# Mutational analysis of a minibinder designed against an HPt domain-containing protein

The target was an HPt domain-containing protein from Myxococcota, and the sequence used may represent one domain of it. The site was a largely helical surface, where alanines and larger hydrophobic side chains lay between charged residues.

Target sequence: MSTTEESLFAQRAAAGALPYADLLAGRMAEIATALRDGRDQAALAALGDSTDDLEHFLRFLILIQDSVGERSPDQSLAVRDYHEHILGILEGLQPALGHADLVEVADTLEDDLAPSLRSYRDLDAAVQSALSPP

Starting minibinder, 75 residues: MSELEKKIEEVKELYKKLKGKDRKLLELMIVAYKMFKAQFEDAPDDDPEKQEYEKELEEMAEKLIKKYKEKLKNQ

Modelled complex:
């Protein structure tokens, strides 16, 4: 399979990535609000329902790095760093969930994860440019 | 189930059977589909831009299905 075909598929995914990240960020903020309102079971169920979609976004960030890097090694590094940042937040969320510290869960979702997902806006144009034909 | 959804299910089945570099393109196809759904979540089914995107994804998926079914046959 050629690198050109790979870049075309990555380009198509990247066209939808910002709306996808914004959708996920909104869901994290809504879950945090539900936790703060004492709707714990509904909030935790919604968080569980979001894990597949969060995983797809993380996979997107990994999958595009080679194609982005062919034209912009600096942008590929920025994508990698962004992926590591999001992953670090998710890893930090595990202990709060394990200890049922729902205040810390809500804080992490609202103050760290949702804004970090929204900050994909700062990468979007450069990622799409790196994946576009010359 | 739409034609695109049917093709994406086939792509997922091929993904399970293949390994290495071949899986990457199938995974990108799946991700592109998920992002398409988010991009057009609130758009009606008769939105011309949505229909054009859906047709492009269908064509991309069909090409991958043909290619990797043939590749599995020759293994």

All structures were predictions, and every binding outcome was inferred from them without measurement.

In the starting model, binder helix 2 laid Leu28, Val31, Ala32 and Met35 along a surface that included target Phe9, Ala13, Tyr20, Phe60 and Leu63. Binder helix 3 ran beside target Phe9 and Arg12. Each step applied script-chosen mutations to the running best, initially the starting design, and was compared with it.

Step 1. K21F with L64V ranked lower and was discarded. Binder Leu64, in helix 3, had rested against target Phe9, whereas the shorter valine made no lasting contact. In helix 2, binder Lys21 had only grazed target Met1, and phenylalanine found no partner. Binder Tyr53 also lost its hydrogen bond to target Arg12. Reduced coverage of Phe9 was a plausible cause, although the mutations were not separated.

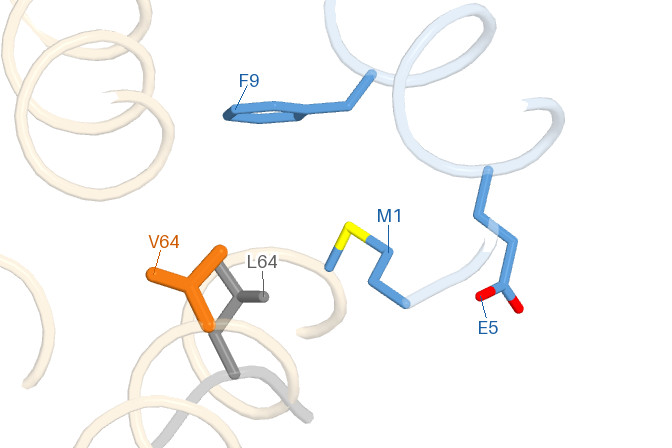
Binder mutation L64V near target Met1, Glu5 and Phe9, with the old side chain gray, the new one orange and target residues blue. These views use one predicted model apiece and draw its polar contacts as dashes; a bond that most other predictions lack is treated as absent in the text.

Step 2. K34P scored about level with the running best and was not kept. This helix 2 lysine had formed a salt bridge with target Asp52 and touched His56, while proline met target Tyr20 instead. Proline usually strains a helix, but new contacts, including binder Val31 with target His56 and binder Met35 with target Phe57, may have offset the losses.

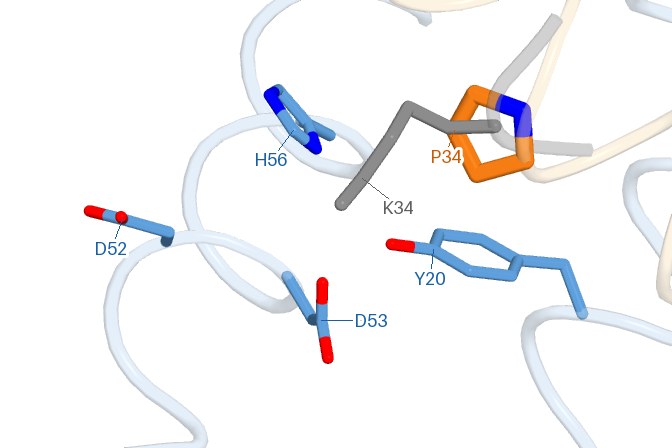
Binder mutation K34P with target Tyr20, Asp52, Asp53 and His56.

Step 3. K24Y produced a large predicted loss and was dropped. Binder Lys24, early in helix 2, had formed salt bridges with target Glu6 and Asp66. Tyrosine still touched target Glu6 and Leu63, and it hydrogen-bonded to Ser67 and the Leu63 backbone. These neutral bonds apparently could not replace a positive charge at this acidic edge of the site.

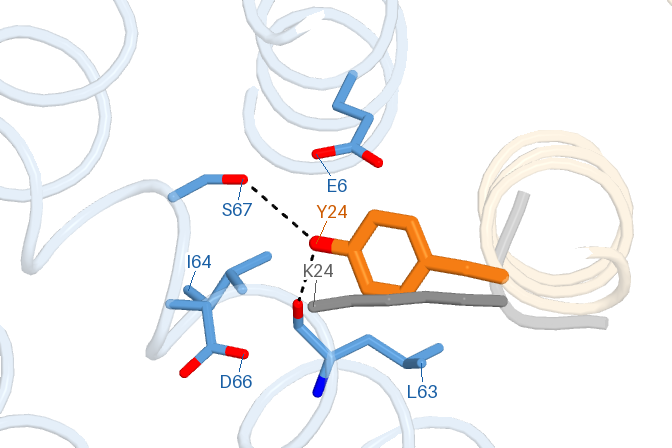
Binder mutation K24Y with target Glu6, Leu63, Asp66 and Ser67.

Step 4. V31H gave a predicted gain and became the running best. Valine, midway along helix 2, had touched only target Phe60, whereas histidine also reached His56 and Arg59, suggesting that the larger side chain filled this space better. Binder Lys24 meanwhile shifted from target Glu6 and Leu63 toward Ser67 and Glu70, which may also have contributed.

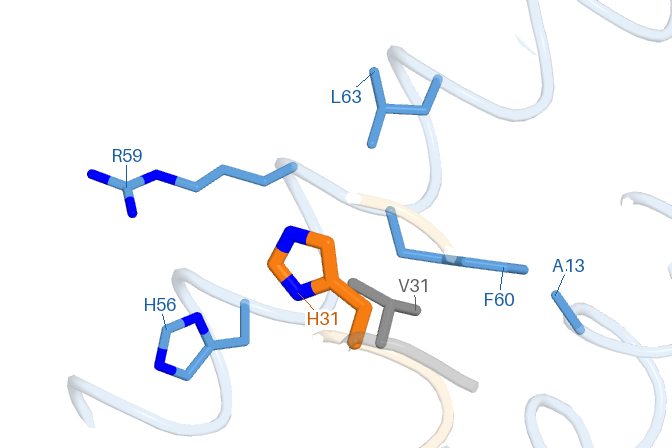
Binder mutation V31H with target His56, Arg59 and Phe60.

Step 5. A32M scored far below the running best and was rejected. Binder Ala32, in helix 2, had sat against target Ala13. Methionine additionally reached target Arg12, but the salt bridge from binder Glu59 to that arginine disappeared, as did contact between binder Met35 and target Ala17. The helices probably approached too closely here to accept a long side chain without disturbing its neighbors.

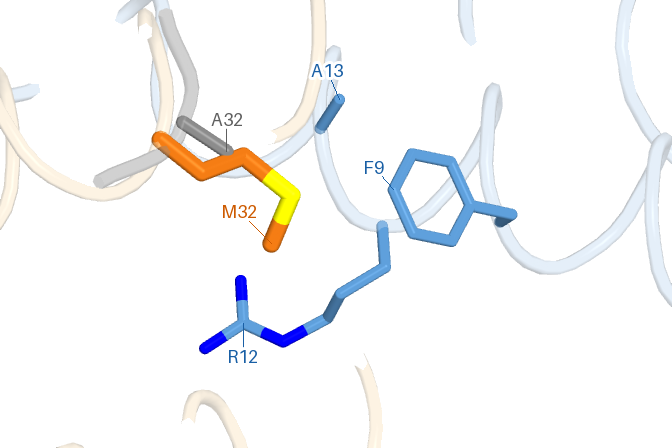
Binder mutation A32M with target Phe9, Arg12 and Ala13.

Step 6. L25M with L28F was less likely to bind, by the model, and was set aside. In helix 2, binder Met25 kept leucine's contacts with target Glu6 and Phe9 and added Ala10. Binder Phe28 gained target Phe9, Ala13 and Ser67 while losing Ile64. However, binder Ala32 left target Ala13, and binder Lys24 lost its hydrogen bond to target Ser67. Crowding by the ring was one possible explanation, though neither mutation was tested alone.

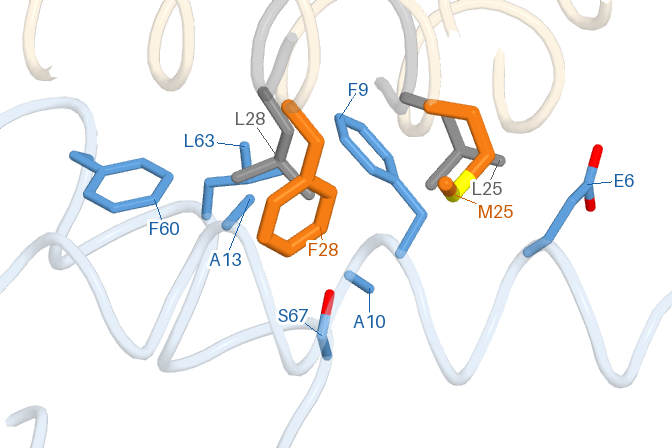
Binder mutations L28F and L25M with target Glu6, Phe9, Ala10, Ala13, Phe60, Leu63 and Ser67.

Step 7. V11Y, K24R and Q39M together ranked far lower and were not retained. Binder position 11, in helix 1, had no stable target contact with either side chain. Binder Arg24 preserved the salt bridge to target Glu70 but lost that to Asp66. In helix 2, binder Met39 stayed against target Pro19 but could not reproduce glutamine's hydrogen bond to the target Gly16 backbone. Either polar loss, or disturbance of the binder's fold by the bulky tyrosine, could have been responsible.

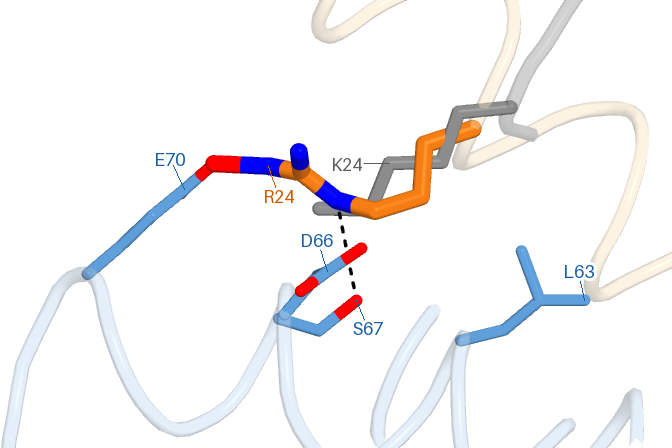
Binder mutation K24R with target Leu63, Asp66, Ser67 and Glu70.

Step 8. M29L, E41K and Y53R together scored above the running best and were carried forward. Binder Tyr53, in helix 3, had only brushed target Gly16, whereas arginine hydrogen-bonded to the backbone of target Arg12 and Ala13. Binder Leu29 maintained methionine's contact with target Phe9, and loop residue 41 gave up a marginal approach to target Arg27. Arginine's long reach and hydrogen-bond donors offered the most visible explanation, but its contribution was not isolated.

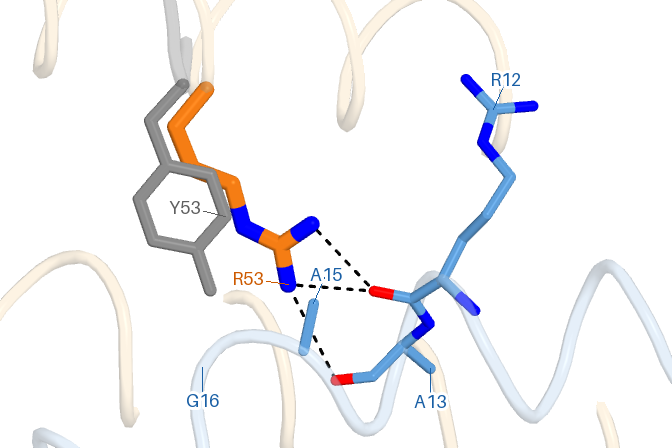
Binder mutation Y53R with target Arg12, Ala13, Ala15 and Gly16.

Step 9. H31I with K34Y ranked higher and became the running best. Binder Ile31 lost histidine's hydrogen bond to target His56 but remained against His56, Arg59 and Phe60. Binder Tyr34 also lay against His56, giving up lysine's salt bridge to target Asp53, and binder Leu28 gained contact with target Ala13. The joint result suggested that nonpolar and aromatic surfaces suited this patch better than the polar pairings they replaced.

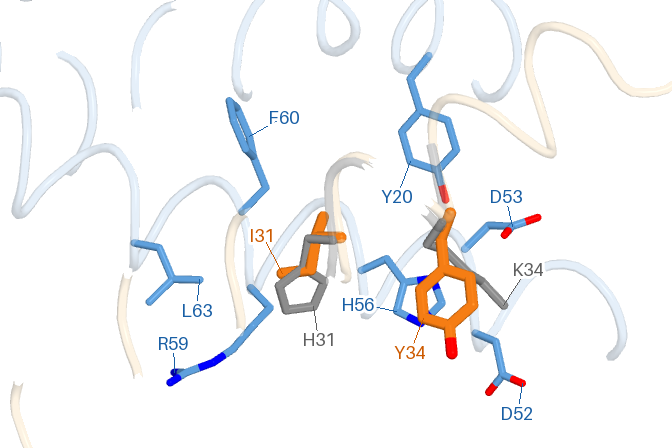
Binder mutations H31I and K34Y with target Asp53, His56, Arg59 and Phe60.

Step 10. Y34F with E56V left the ranking essentially unchanged and was not adopted. Binder Phe34 met target His56 as tyrosine had. In helix 3, binder Val56 still touched target Arg12, though without glutamate's salt bridge. Unless opposing effects cancelled, neither the tyrosine hydroxyl nor that charge pair mattered much.

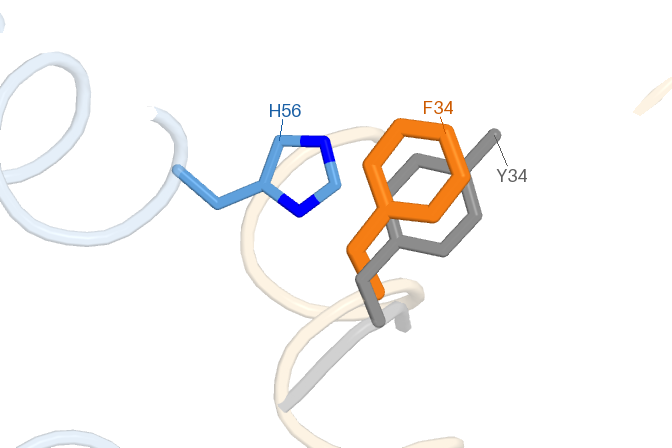
Binder mutation Y34F with target His56.

Step 11. I31L brought neither a predicted gain nor a loss, so isoleucine stayed. Leucine covered the same target residues, His56, Arg59 and Phe60. The patch therefore seemed indifferent to the branching of an aliphatic side chain of this size.

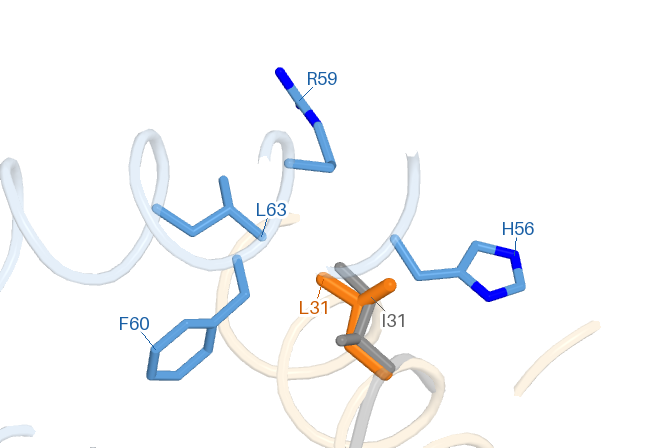
Binder mutation I31L with target His56, Arg59, Phe60 and Leu63.

Step 12. R53K scored on a par with the running best, which kept arginine. Lysine lost the hydrogen bonds to the backbone of target Arg12 and Ala13 and only skimmed Arg12 and Ala15. Those bonds thus appeared dispensable, at least while the side chain remained long and positively charged.

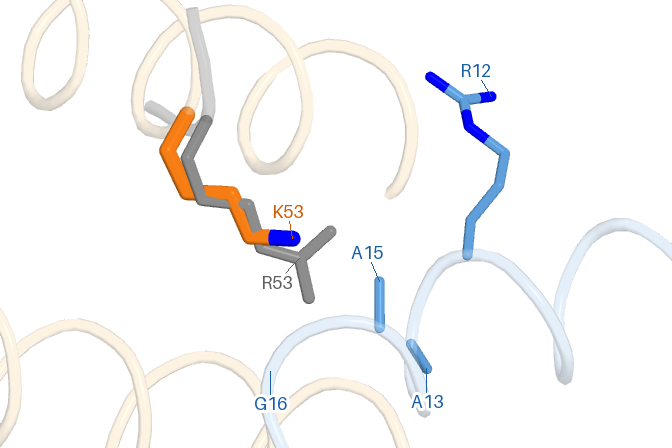
Binder mutation R53K with target Arg12, Ala13, Ala15 and Gly16.

Step 13. A38L was about as likely to bind, by the model, and was not kept. Alanine, late in helix 2, had touched target Tyr20, and leucine extended to Leu23, Arg27 and Asp53 as well. Binder Lys41, however, came close to the like-charged target Arg27. There was evidently room for bulk, but repulsion or the partly polar surroundings may have cancelled its benefit.

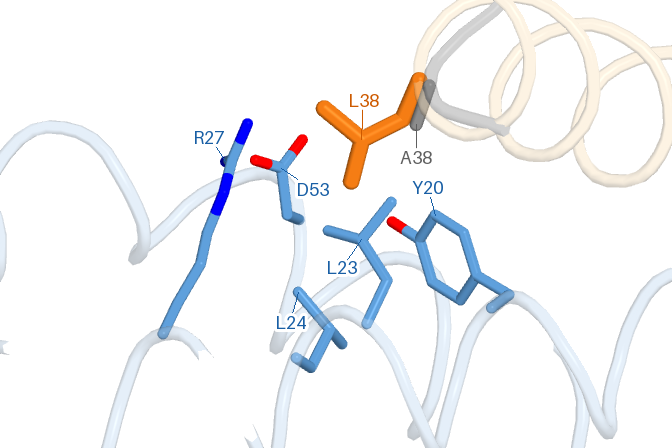
Binder mutation A38L with target Tyr20, Leu23, Arg27 and Asp53.

Step 14. I31V with M60E ranked about the same, leaving the running best in place. Binder Val31 retained target Arg59 and Phe60 but no longer reached His56. In helix 3, binder Glu60 lost methionine's contact with target Ala13, stayed beside Phe9 and formed a salt bridge with Arg12. Binder Lys21 paired with target Glu6 and Glu70 as binder Lys24 released Glu70. These exchanges may have balanced one another.

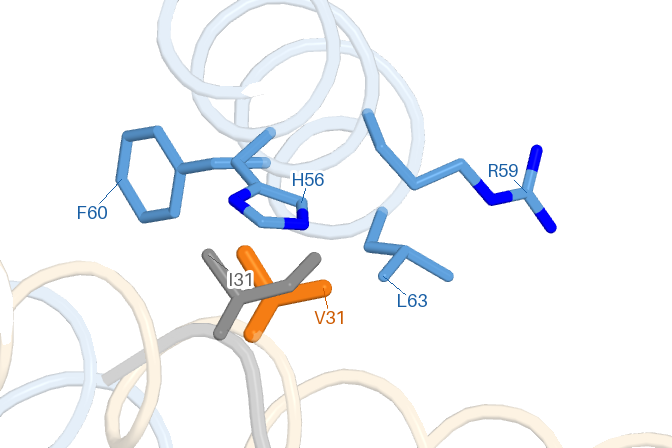
Binder mutation I31V with target His56, Arg59, Phe60 and Leu63.

Step 15. M60L made no appreciable difference to the ranking, and methionine was retained. Leucine lay against the same target residues, Phe9, Arg12 and Ala13, as might be expected of a similarly sized hydrophobic group. Binder Lys24 lost its hydrogen bond to target Ser67 at no evident cost.

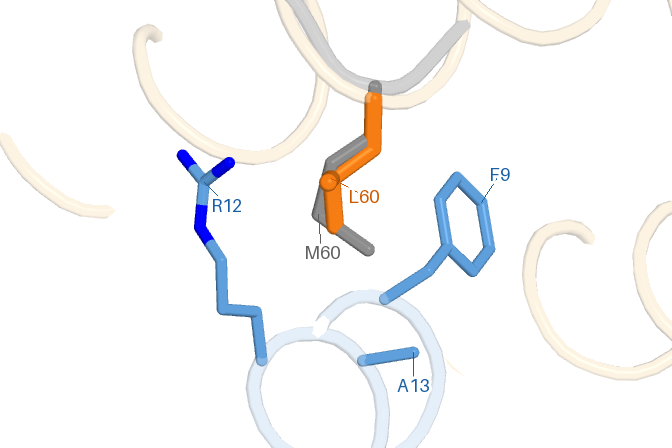
Binder mutation M60L with target Phe9, Arg12 and Ala13.

Step 16. A38L with E56S scored roughly even with the running best and was not carried forward. Binder Leu38 again reached beyond target Tyr20 to Leu23, Arg27 and Asp53. Binder Ser56 replaced the salt bridge to target Arg12 with hydrogen bonding. Since A38L alone had been neutral, this again suggested that the bridge was not essential.

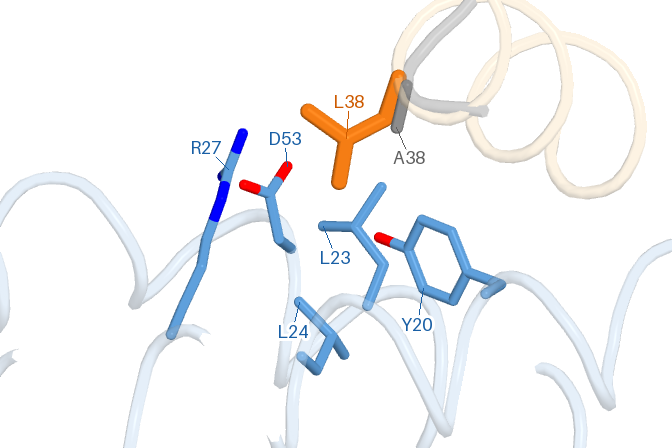
Binder mutation A38L with target Tyr20, Leu23, Leu24, Arg27 and Asp53.

Step 17. R53L led to a predicted loss and was discarded. Leucine could not reproduce arginine's hydrogen bonds to the backbone of target Arg12 and Ala13, and it made no stable contact. Binder Lys24 also lost its salt bridge to target Glu70, and binder Met35 left target Phe60. Because lysine had been tolerated without those hydrogen bonds, the loss of charge or polarity, or these distant shifts, seemed the likelier cause.

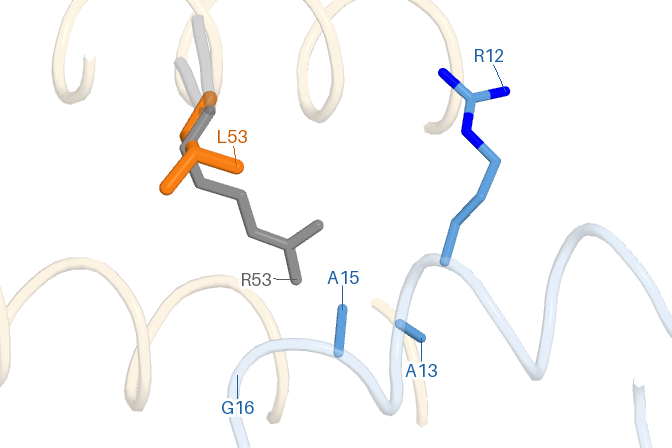
Binder mutation R53L with target Arg12, Ala13, Ala15 and Gly16.

Step 18. E27F with M35W was far less likely to bind, by the model, and was rejected. In helix 2, binder Phe27 still touched target Arg59 and Leu63 but lacked glutamate's salt bridge to Arg59. Binder Trp35 kept methionine's contacts with target Ala17, Tyr20 and Phe60 and added Gly16. Elsewhere, binder Lys24 lost its pairing with target Glu70, and binder Leu28 left target Ala13. The missing charge, wedging by the indole ring, or both could have explained the result.

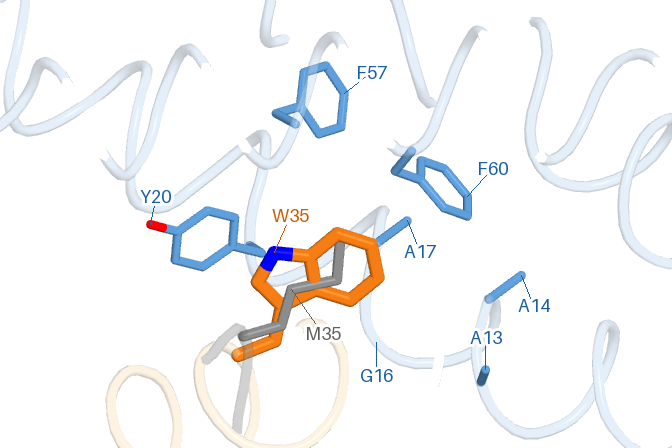
Binder mutation M35W with target Gly16, Ala17, Tyr20 and Phe60.

The overall best was the design from step 9, which ranked far higher than the start and had a confidently predicted interface. Its net mutations were M29L, V31I, K34Y, E41K and Y53R.

Final sequence: MSELEKKIEEVKELYKKLKGKDRKLLELLIIAYYMFKAQFKDAPDDDPEKQEREKELEEMAEKLIKKYKEKLKNQ

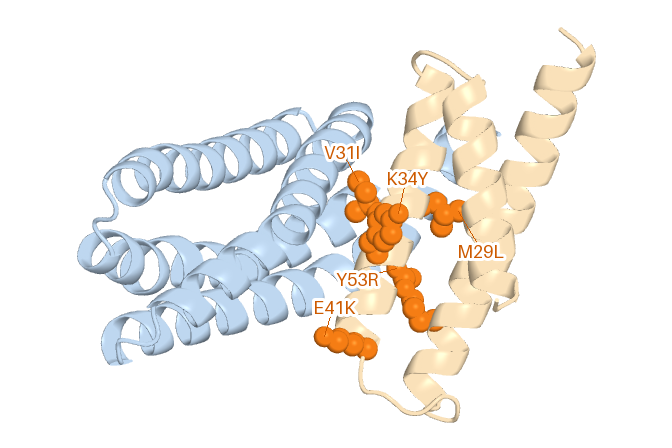
The final complex, with the target pale blue, the binder pale orange and side chains that differ from the start as orange spheres.

The predictions favored a hydrophobic face of mostly moderate-sized side chains on binder helix 2. Binder Leu25 and Leu29 covered target Phe9, binder Leu28, Ile31 and Met35 surrounded target Phe60, and the small binder Ala32 fitted against target Ala13. Isoleucine or leucine at binder position 31, together with an aromatic ring at 34, suited the patch around target His56. Around this core, the favored design placed binder Lys24 by target Asp66 and Glu70, binder Glu27 by target Arg59, and a long positive side chain at binder position 53. Binder positions 38, 56 and 60 tolerated the alternatives tried, without predicted gain.

The predictions argued against tyrosine at binder position 24, methionine at 32 and leucine at 53. Less certainly, because the mutations came in combinations, they disfavored aromatic bulk at 28 or 35, arginine at 24, loss of the polar groups at 27 or 39, and shortening of binder Leu64. Overall, they favored a close-fitting core with complementary charges at its edges, and added contact alone did not reliably improve a design.